Editing an antibody Fv against a bacterial fructose-bisphosphate aldolase

The target, from a Pseudomonadota bacterium: MTTLDLENGRLTDDSVETLRQHTDMLACQCPGKLLEILDSIRSFTDYSNSCIVQYPADAQTHVWLRTAAQNLDKLLCGTVMQLARMEGFVDDNNQLIPRAK

The starting Fv: VH: QVQLQQPGAELVKPGASVKLSCKASGYTFTDYWIHWVKQRPGRGLEWIGRISPKSDVIKYNEKFKSKATLTVDKPSSTAYMQLSSLTSEDSAVYYCARSISDDSSGMDYWGQGTTLTVSS VL: QAVVTQESALTTSPGETVTLTCRSSTGIKIFLLRPNWVQEKPDHLFTGLIGGSLIRMPGVPARFSGSLIGDKAALTITGAQTEDEAIYFCALYRRSVYVFGGGTKLTVL

Structure prediction before any mutation:
């Protein structure tokens, strides 16, 4: 039984990979496309972190952008999890429901 | 002092399987992913896959999905890679490396590598 | 599947500043590929230098820095030293998959 873990409203990277592997087997690609967007948001967060260090004159702006990206991350994680419940492959305890073939 | 200890060499016959080991020390084993990397002379580096010792979540390079099997033994802080149906194309140096358990990190510490020779 | 391109060889002198570059064939913007850098010294001694946030890993000398320049990731050695003679690999990372470049052999004369 596999539980999807969230920290501060954001799926852990292990849980994102677990979910990606499950959704790659689905005919409908909407959950997988949301995870692609999530990957881009997390890459941008990393870029913002590097900008805070490398461009200290603009650090306040980059901190604001990182916070905005983190809020988008939380919203998208909530959206993916709700879609997973609506599609029936995650239960109300964030556990993956095994799929029969 | 972080260490990833690998045997120096393995000699195996074509068609056999081999299980390569990577013993971690000097850090909390479950906080880091373990990656496996193949190096052939003149061919650079190929990433094989990674395993999370905490969650047992594994990601493979699609090229190696039917060749490699990644496992861990938490009590011994040891990661393993089994390579099956060996051919001469599998002769290489194989490294384990760790990264913190997030997508932001790179591989900071590497093992010394195991030289695998597949020969009749 | 991405091809990750690096210079095959570069030569510098002690005290000089040298920049190694890394590019993806995919056209995907480089910051989405979380570039990172590793060093290989003789006898298969690999060490991570720069992580995916372009931050030096612990214990890495301050002369090494990572950056993005246009469509490329860059590793800059400010004040190269003779012990910096090594092969430097770029790795690009997206959706849990790493792809390494071919490596740049840096000679310090």
């Amino acid at each position: 039984m596999t539980t999807l873990d969230l920290e501060n409203g954001r799926l852990t990277d292990d849980s994102v990979e677990t979910l990606r592997q499950h959704t790659d087997m689905l005919a409908c690609q909407c959950p997988g496309k949301l995870l692609e967007i999530l990957d881009s948001i997390r890459s941008f967060t990393d870029y913002s972190n590097s900008c805070i260090v490398q461009y200290p004159a603009d650090a306040q702006t980059h901190v604001w952008l990182r916070t905005a990206a983190q809020n988008l991350d939380k919203l998208l994680c909530g959206t993916v999890m709700q879609l997973a419940r609506m599609e029936g492959f995650v239960d109300d305890n964030n556990q993956l429901i095994p799929r029969a073939k | 002092q972080v260490q990833l200890q690998q045997p120096g060499a393995e000699l195996v016959k074509p068609g056999a399987s081999v299980k390569l080991s990577c013993k971690a020390s000097g850090y909390t084993f479950t906080d880091y992913w373990i990656h496996w990397v193949k190096q052939r002379p003149g061919r650079g580096l190929e990433w094989i896959g990674r395993i999370s010792p905490k969650s047992d979540v594994i990601k493979y390079n699609e090229k190696f999905k039917s060749k490699a099997t990644l496992t861990v033994d938490k009590p011994s802080s040891t990661a393993y890679m089994q390579l099956s149906s060996l051919t001469s194309e599998d002769s290489a140096v194989y490294y384990c490396a760790r990264s913190i358990s997030d997508d932001s990190s790179g591989m900071d510490y590497w093992g010394q590598g195991t030289t695998l020779t597949v020969s009749s | 599947q991405a091809v990750v391109t690096q210079e095959s060889a570069l030569t510098t002198s002690p005290g000089e500043t040298v920049t190694l570059t890394c590019r993806s064939s995919t056209g995907i913007k480089i910051f989405l590929l979380r570039p990172n850098w590793v060093q290989e010294k003789p006898d298969h001694l690999f060490t991570g230098l720069i992580g995916g946030s372009l931050i030096r890993m612990p214990g890495v000398p301050a002369r090494f820095s990572g950056s993005l320049i246009g469509d490329k990731a860059a590793l800059t050695i400010t004040g190269a030293q003779t012990e910096d003679e090594a092969i430097y690999f770029c790795a690009l990372y997206r959706r849990s998959v790493y792809v390494f470049g071919g490596g740049t052999k840096l000679t310090v004369l």

The site was helical and rich in acidic side chains. The heavy chain faced target Asp13, Asp14, Glu17 and Gln21, while the light chain reached target Glu36, Asp39 and Asp46 and the rings of Phe44 and Tyr47. Numbering is sequential along each chain. All structures and binding outcomes here came from computation, not measurement. Each mutant was built on and compared with the current lead, initially the starting Fv.

1. The first mutant paired heavy W33Y with light L32I. Heavy Trp33 had lain against target Asp13 and hydrogen-bonded to Asp14; light Leu32 had touched target Ser40 and made a backbone hydrogen bond to Ser43. With these edits, predicted binding went down. The mutant could not be placed reliably. The smaller tyrosine may have fitted the aspartates less well, but neither edit was tested alone.

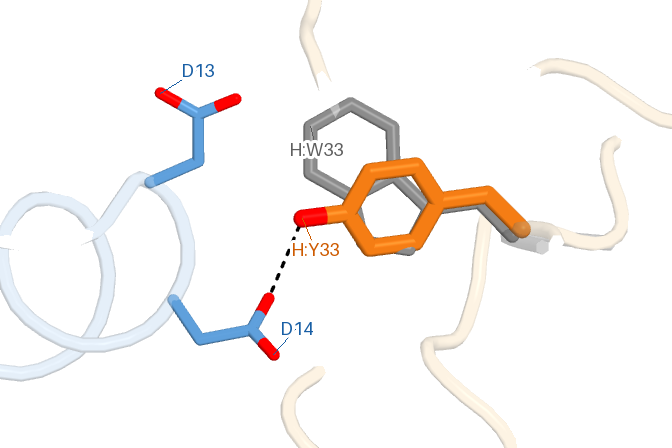
Heavy W33Y near target Asp13 and Asp14, with the old side chain gray, the new one orange and target residues blue. Here and below, any dashes link polar atoms that lie close in one sampled model; the description keeps to bonds found in a majority of the models.

2. Light L32N/R95P changed Leu32 along with Arg95, which had formed a salt bridge with target Glu36 while lying near the like-charged Arg20. As a result, much predicted affinity was lost. No dependable structure emerged. Proline removes the charge and constrains the backbone, either of which could have hurt, as could the polar asparagine.

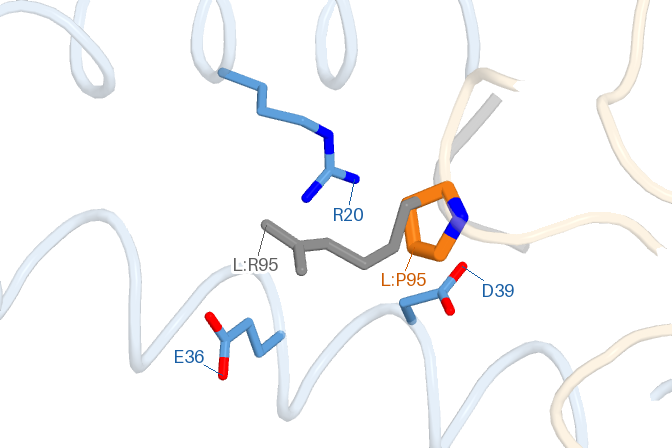
Light R95P near target Arg20, Glu36 and Asp39.

3. Heavy D102K reversed a charge that only grazed target Asp13, and light L32I again replaced the leucine beside target Ser40. The verdict was essentially unchanged predicted binding, so the current lead stayed. Heavy Lys102 remained peripheral, and light Ile32 kept the backbone bond to target Ser43. Unless the edits cancelled, isoleucine was tolerable, which cast suspicion on heavy W33Y in the first mutant.

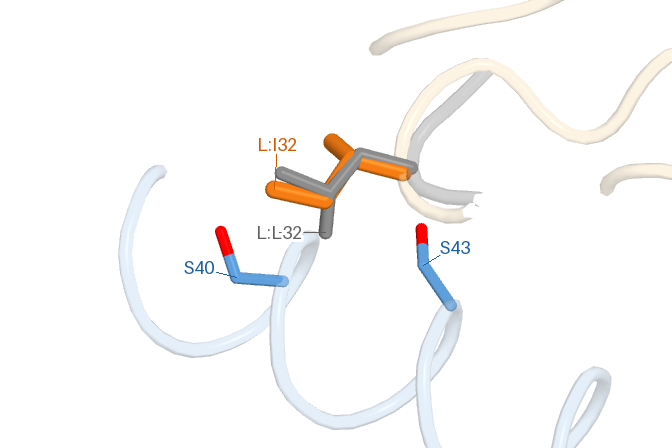
Light L32I near target Ser40 and Ser43.

4. Light F31I/R94Y replaced Phe31, which had nestled against target Phe44 and Tyr47, and Arg94, which had paired with target Asp39. With these edits, predicted binding fell sharply. The model gave no trustworthy placement. Giving up an aromatic contact and a salt bridge together was a plausible cause.

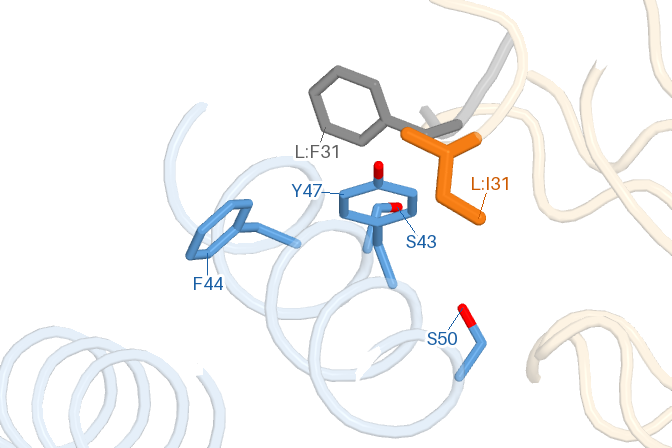
Light F31I near target Ser43, Phe44, Tyr47 and Ser50, with the mutant laid onto the earlier design's pose.

5. Heavy R50H/S104H altered Arg50, a salt-bridge partner of target Asp14, and Ser104, which had just brushed target Asp46. As a result, predicted affinity dropped steeply. The binding geometry was uncertain. Histidine is shorter than arginine and mostly neutral, so it probably could not sustain the bridge, though added bulk at heavy position 104 may also have mattered.

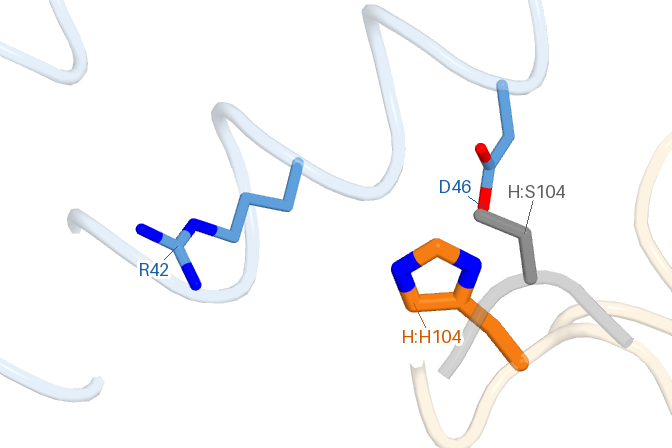
Heavy S104H near target Arg42 and Asp46.

6. In heavy I58F/K59W, the outgoing Ile58 had bonded to target Gln21 through its backbone, and Lys59 had lain along target Glu17 in a salt bridge. The verdict was greatly reduced predicted binding. No reliable arrangement was found. Two large rings may have crowded this polar surface, and neither could offer the glutamate a positive charge.

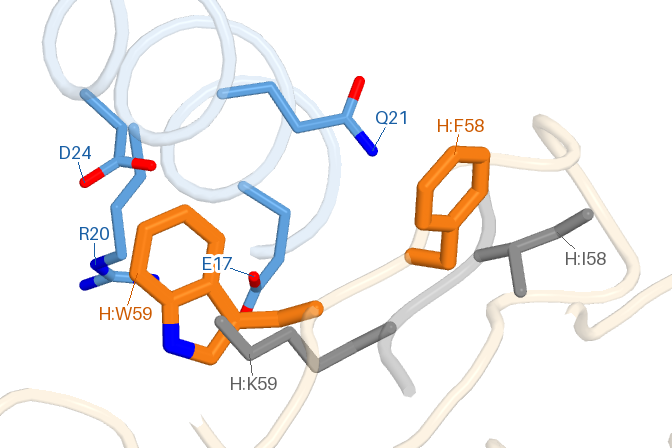
Heavy I58F/K59W near target Glu17, Arg20, Gln21 and Asp24.

7. Heavy W33R/S101T replaced the tryptophan over target Asp13 and Asp14 and a serine that had scarcely reached Asp13. With these edits, predicted binding went up, and the mutant became the current lead. Heavy Arg33 formed a salt bridge with target Asp14, against which heavy Val57 now also rested. Heavy Thr101 made no lasting contact. Charge pairing was the likeliest explanation, although the edits were not separated.

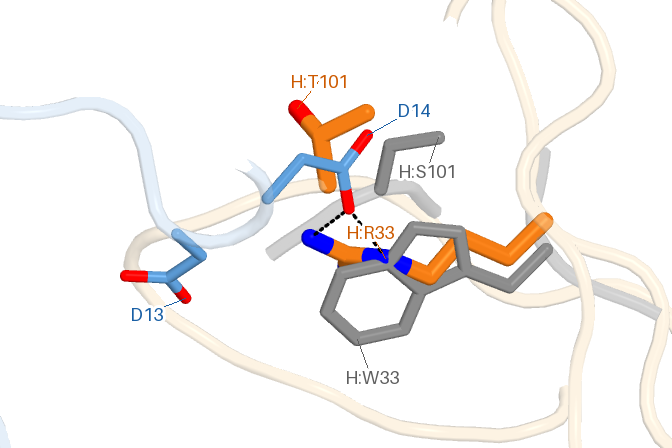
Heavy W33R/S101T near target Asp13 and Asp14.

8. Light L32P/R94Y changed Leu32, beside target Ser40 and Ser43, and Arg94, by now only loosely touching target Asp39. As a result, predicted affinity was lost. Light Pro32 hardly reached target Ser43, and light Tyr94 found no steady partner. Despite some new contacts elsewhere, light Ser96 lost its hydrogen bonds to target Glu17 and Arg20. Proline lacks a backbone NH and may have reshaped its loop.

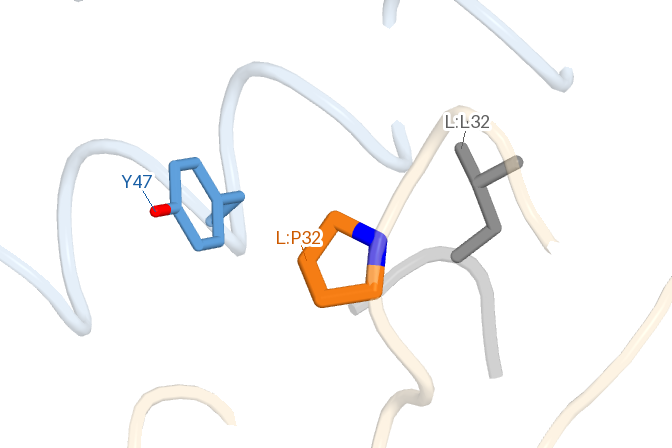
Light L32P near target Tyr47, with the old binder laid onto the new pose.

9. Heavy S55R/K59L replaced Ser55, hydrogen-bonded to target Asp14, and Lys59, paired with target Glu17. The verdict was much weaker predicted binding. The complex could not be modelled with confidence. Both mutants that removed heavy Lys59 fared badly, suggesting that its charge mattered, although each carried a second edit.

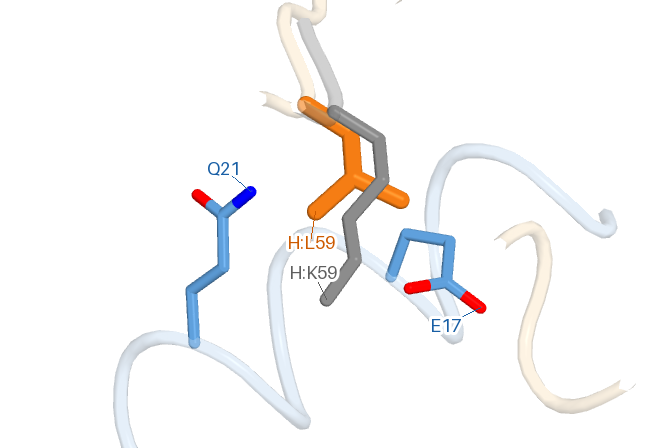
Heavy K59L near target Glu17 and Gln21.

10. Heavy D102S/S105G changed Asp102, which in the current lead sat near the like-charged target Asp13, and Ser105, which had no stable target contact. With these edits, predicted binding rose, and the mutant became the current lead. Heavy Ser102 only skimmed target Asp13, and heavy Gly105 made no steady contact. Relief of repulsion may have helped, but heavy D102K had brought no gain in an earlier pairing, so glycine's flexibility or the changed background may have contributed.

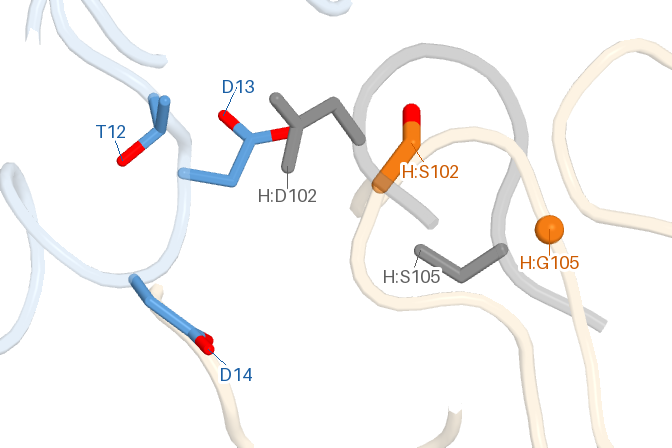
Heavy D102S/S105G near target Thr12, Asp13 and Asp14.

11. Heavy R50K/D103Y replaced Arg50, bridged to target Asp14, and Asp103, which had a backbone bond to target Asp13 but lay near the negative charges of Asp13 and Asp39. As a result, a great deal of predicted affinity was lost. Heavy Tyr103 touched target Arg10, Leu11, Asp13 and Arg42, but without the old backbone bond, and heavy Lys50 had no steady contact. The new contacts apparently could not repay those losses.

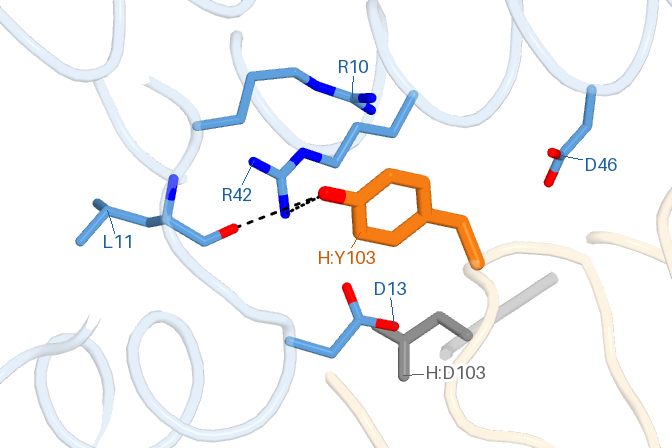
Heavy D103Y near target Arg10, Leu11, Asp13, Arg42 and Asp46.

12. Heavy S55K removed a hydrogen bond to target Asp14, while light Y93S changed a residue with no consistent target contact. The verdict was about the same predicted binding, and the current lead stayed. Heavy Lys55 reached target Asp5 and the backbone of Thr3, but light Ser96 lost its bonds to target Glu17 and Arg20. Gains and losses may have balanced.

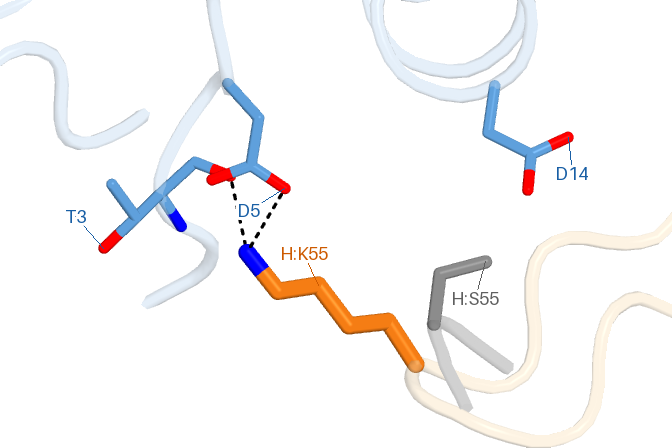
Heavy S55K near target Thr3, Asp5 and Asp14.

13. Heavy R50K returned with light F31R, changing the partner of target Asp14 and the ring against target Phe44 and Tyr47. With these edits, predicted binding went far down. No convincing placement emerged. Lysine had already failed to hold target Asp14 from heavy position 50, and a charged arginine probably suited the aromatic patch poorly.

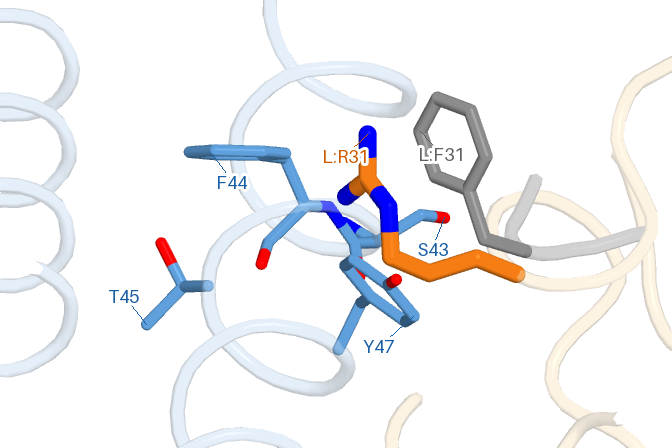
Light F31R near target Ser43, Phe44, Thr45 and Tyr47, with the mutant laid onto the earlier design's pose.

14. Light F31A/R34S shortened Phe31 and also Arg34, which had bridged target Asp39 and Asp46, lain against Arg42 and Ser43, and bonded to the Arg42 backbone. As a result, predicted affinity declined. Light Ala31 still touched target Tyr47 but not Phe44, and light Ser34 managed only a hydrogen bond to target Asp46. The small side chains probably left too much surface and charge unmatched.

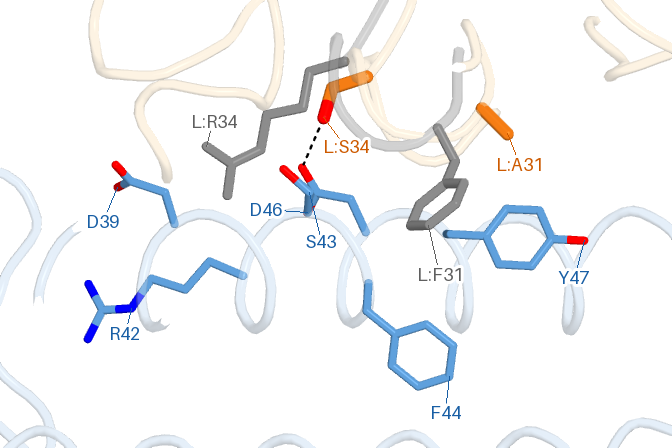
Light F31A/R34S near target Asp39, Arg42, Ser43, Phe44, Asp46 and Tyr47.

15. Heavy S102G and light S53G removed two serine side chains, the first skimming target Asp13 and the second resting on Asp46. The verdict was reduced predicted binding. Both glycines made only glancing contact, and heavy Asp103 no longer packed against target Asp13. Yet new salt bridges appeared elsewhere, so the contacts did not clearly explain the decline.

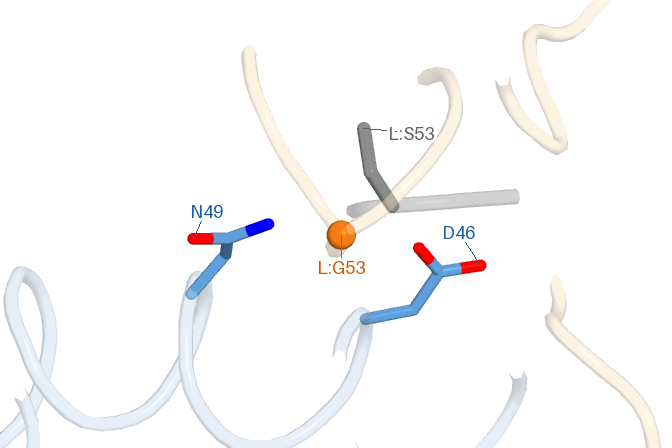
Light S53G near target Asp46 and Asn49.

16. Heavy S52N changed a hydrogen-bond partner of target Asp14, and light R34K changed the arginine spanning target Asp39 and Asp46. With these edits, predicted binding went down. Heavy Asn52 kept its bond, but heavy Ser55 lost its own to target Asp14. Light Lys34 paired with target Asp46 and let go of Asp39 and Arg42. Lysine's compact amino group seemingly could not do the work of arginine's broad guanidinium.

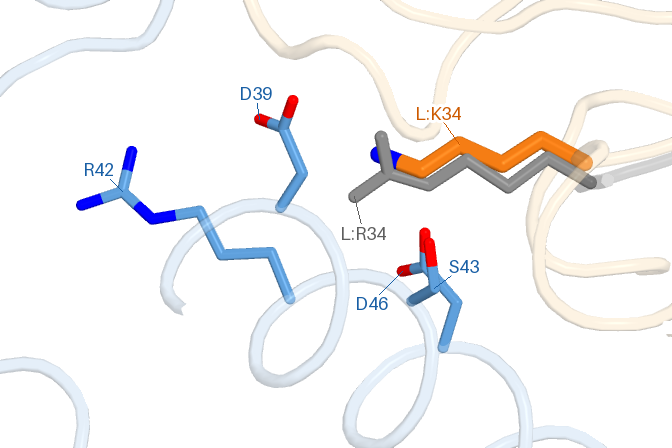
Light R34K near target Asp39, Arg42, Ser43 and Asp46.

17. Heavy R33H/S102T replaced the arginine bridged to target Asp14 and the serine at the edge of Asp13. As a result, predicted affinity was lost. Heavy His33 made just a hydrogen bond to target Asp14, while heavy Thr102 stayed peripheral. This fitted the idea that heavy position 33 benefited from a full positive charge.

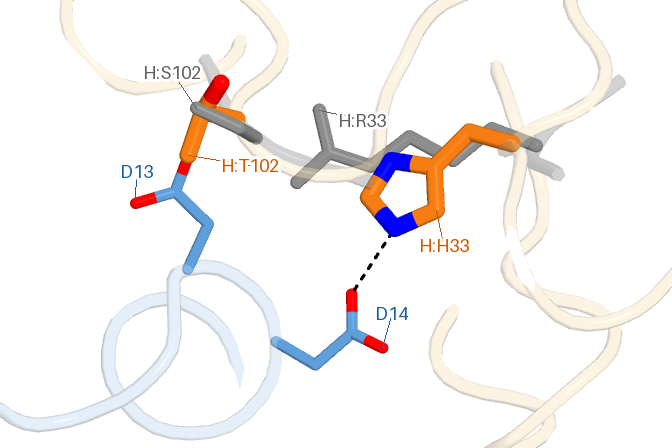
Heavy R33H/S102T near target Asp13 and Asp14.

18. Heavy T101Y enlarged a residue on the fringe of target Asp13 and Asp14, and light R95D reversed the charge of one lying against target Arg20 and Glu36. The verdict was reduced predicted binding. Heavy Tyr101 rested on target Asp14. Light Asp95 paired with target Arg20, but left Glu36 and came close to Asp39. It may simply have traded one repulsion for another on a mostly acidic surface.

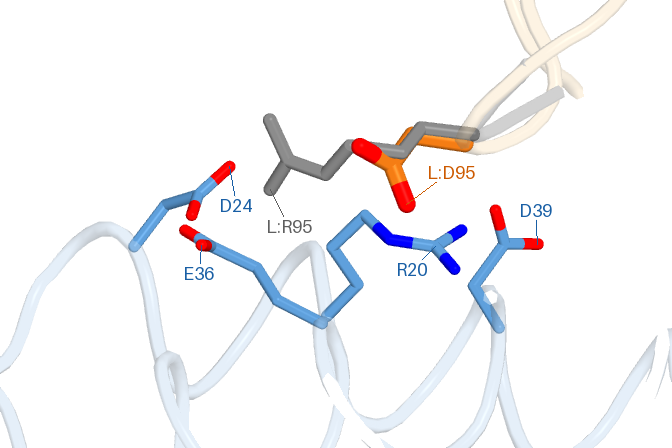
Light R95D near target Arg20, Asp24, Glu36 and Asp39.

The best design overall was mutant 10, carrying heavy W33R/S101T/D102S/S105G and the original light chain. Its predicted binding was far better than that of the starting Fv, with moderate confidence in the modelled interface.

Its sequence: VH: QVQLQQPGAELVKPGASVKLSCKASGYTFTDYRIHWVKQRPGRGLEWIGRISPKSDVIKYNEKFKSKATLTVDKPSSTAYMQLSSLTSEDSAVYYCARSITSDSGGMDYWGQGTTLTVSS VL: QAVVTQESALTTSPGETVTLTCRSSTGIKIFLLRPNWVQEKPDHLFTGLIGGSLIRMPGVPARFSGSLIGDKAALTITGAQTEDEAIYFCALYRRSVYVFGGGTKLTVL

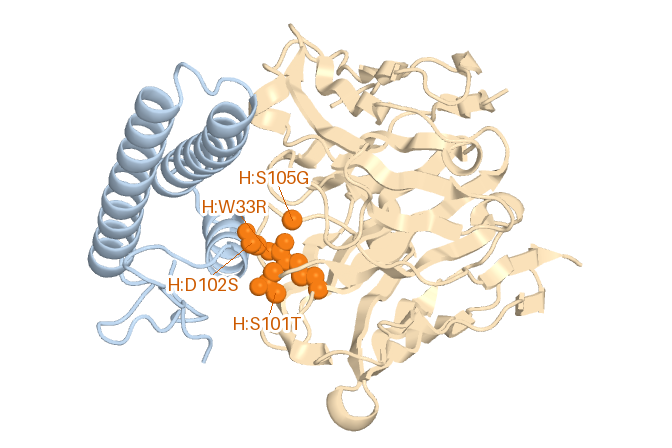
The whole final complex, with the target pale blue, the binder pale orange and side chains that differ from the start as orange spheres.

The predictions favored a binder that met this acidic target with well-placed positive charges, though paired edits make each position's role an inference. Target Asp14 was the hub for the heavy chain, taking salt bridges from heavy Arg33 and Arg50 and hydrogen bonds from the small heavy Ser52 and Ser55. Heavy Lys59 lay along target Glu17, and the backbones of heavy Ile58 and Asp103 held target Gln21 and Asp13. Near Asp13, a neutral serine at heavy 102 and glycine at heavy 105 were favored together.

In the light chain, the predictions favored Arg34 spanning target Asp39 and Asp46, an aromatic Phe31 against target Phe44 and Tyr47, and Arg95 beside target Glu36. Leucine or isoleucine appeared acceptable at light 32. They argued against lysine or histidine in place of the key arginines, removal of heavy Lys59 or the light Phe31 ring, and proline in the light-chain contact loops. Extra contacts did not reliably improve predicted binding when established ones were lost.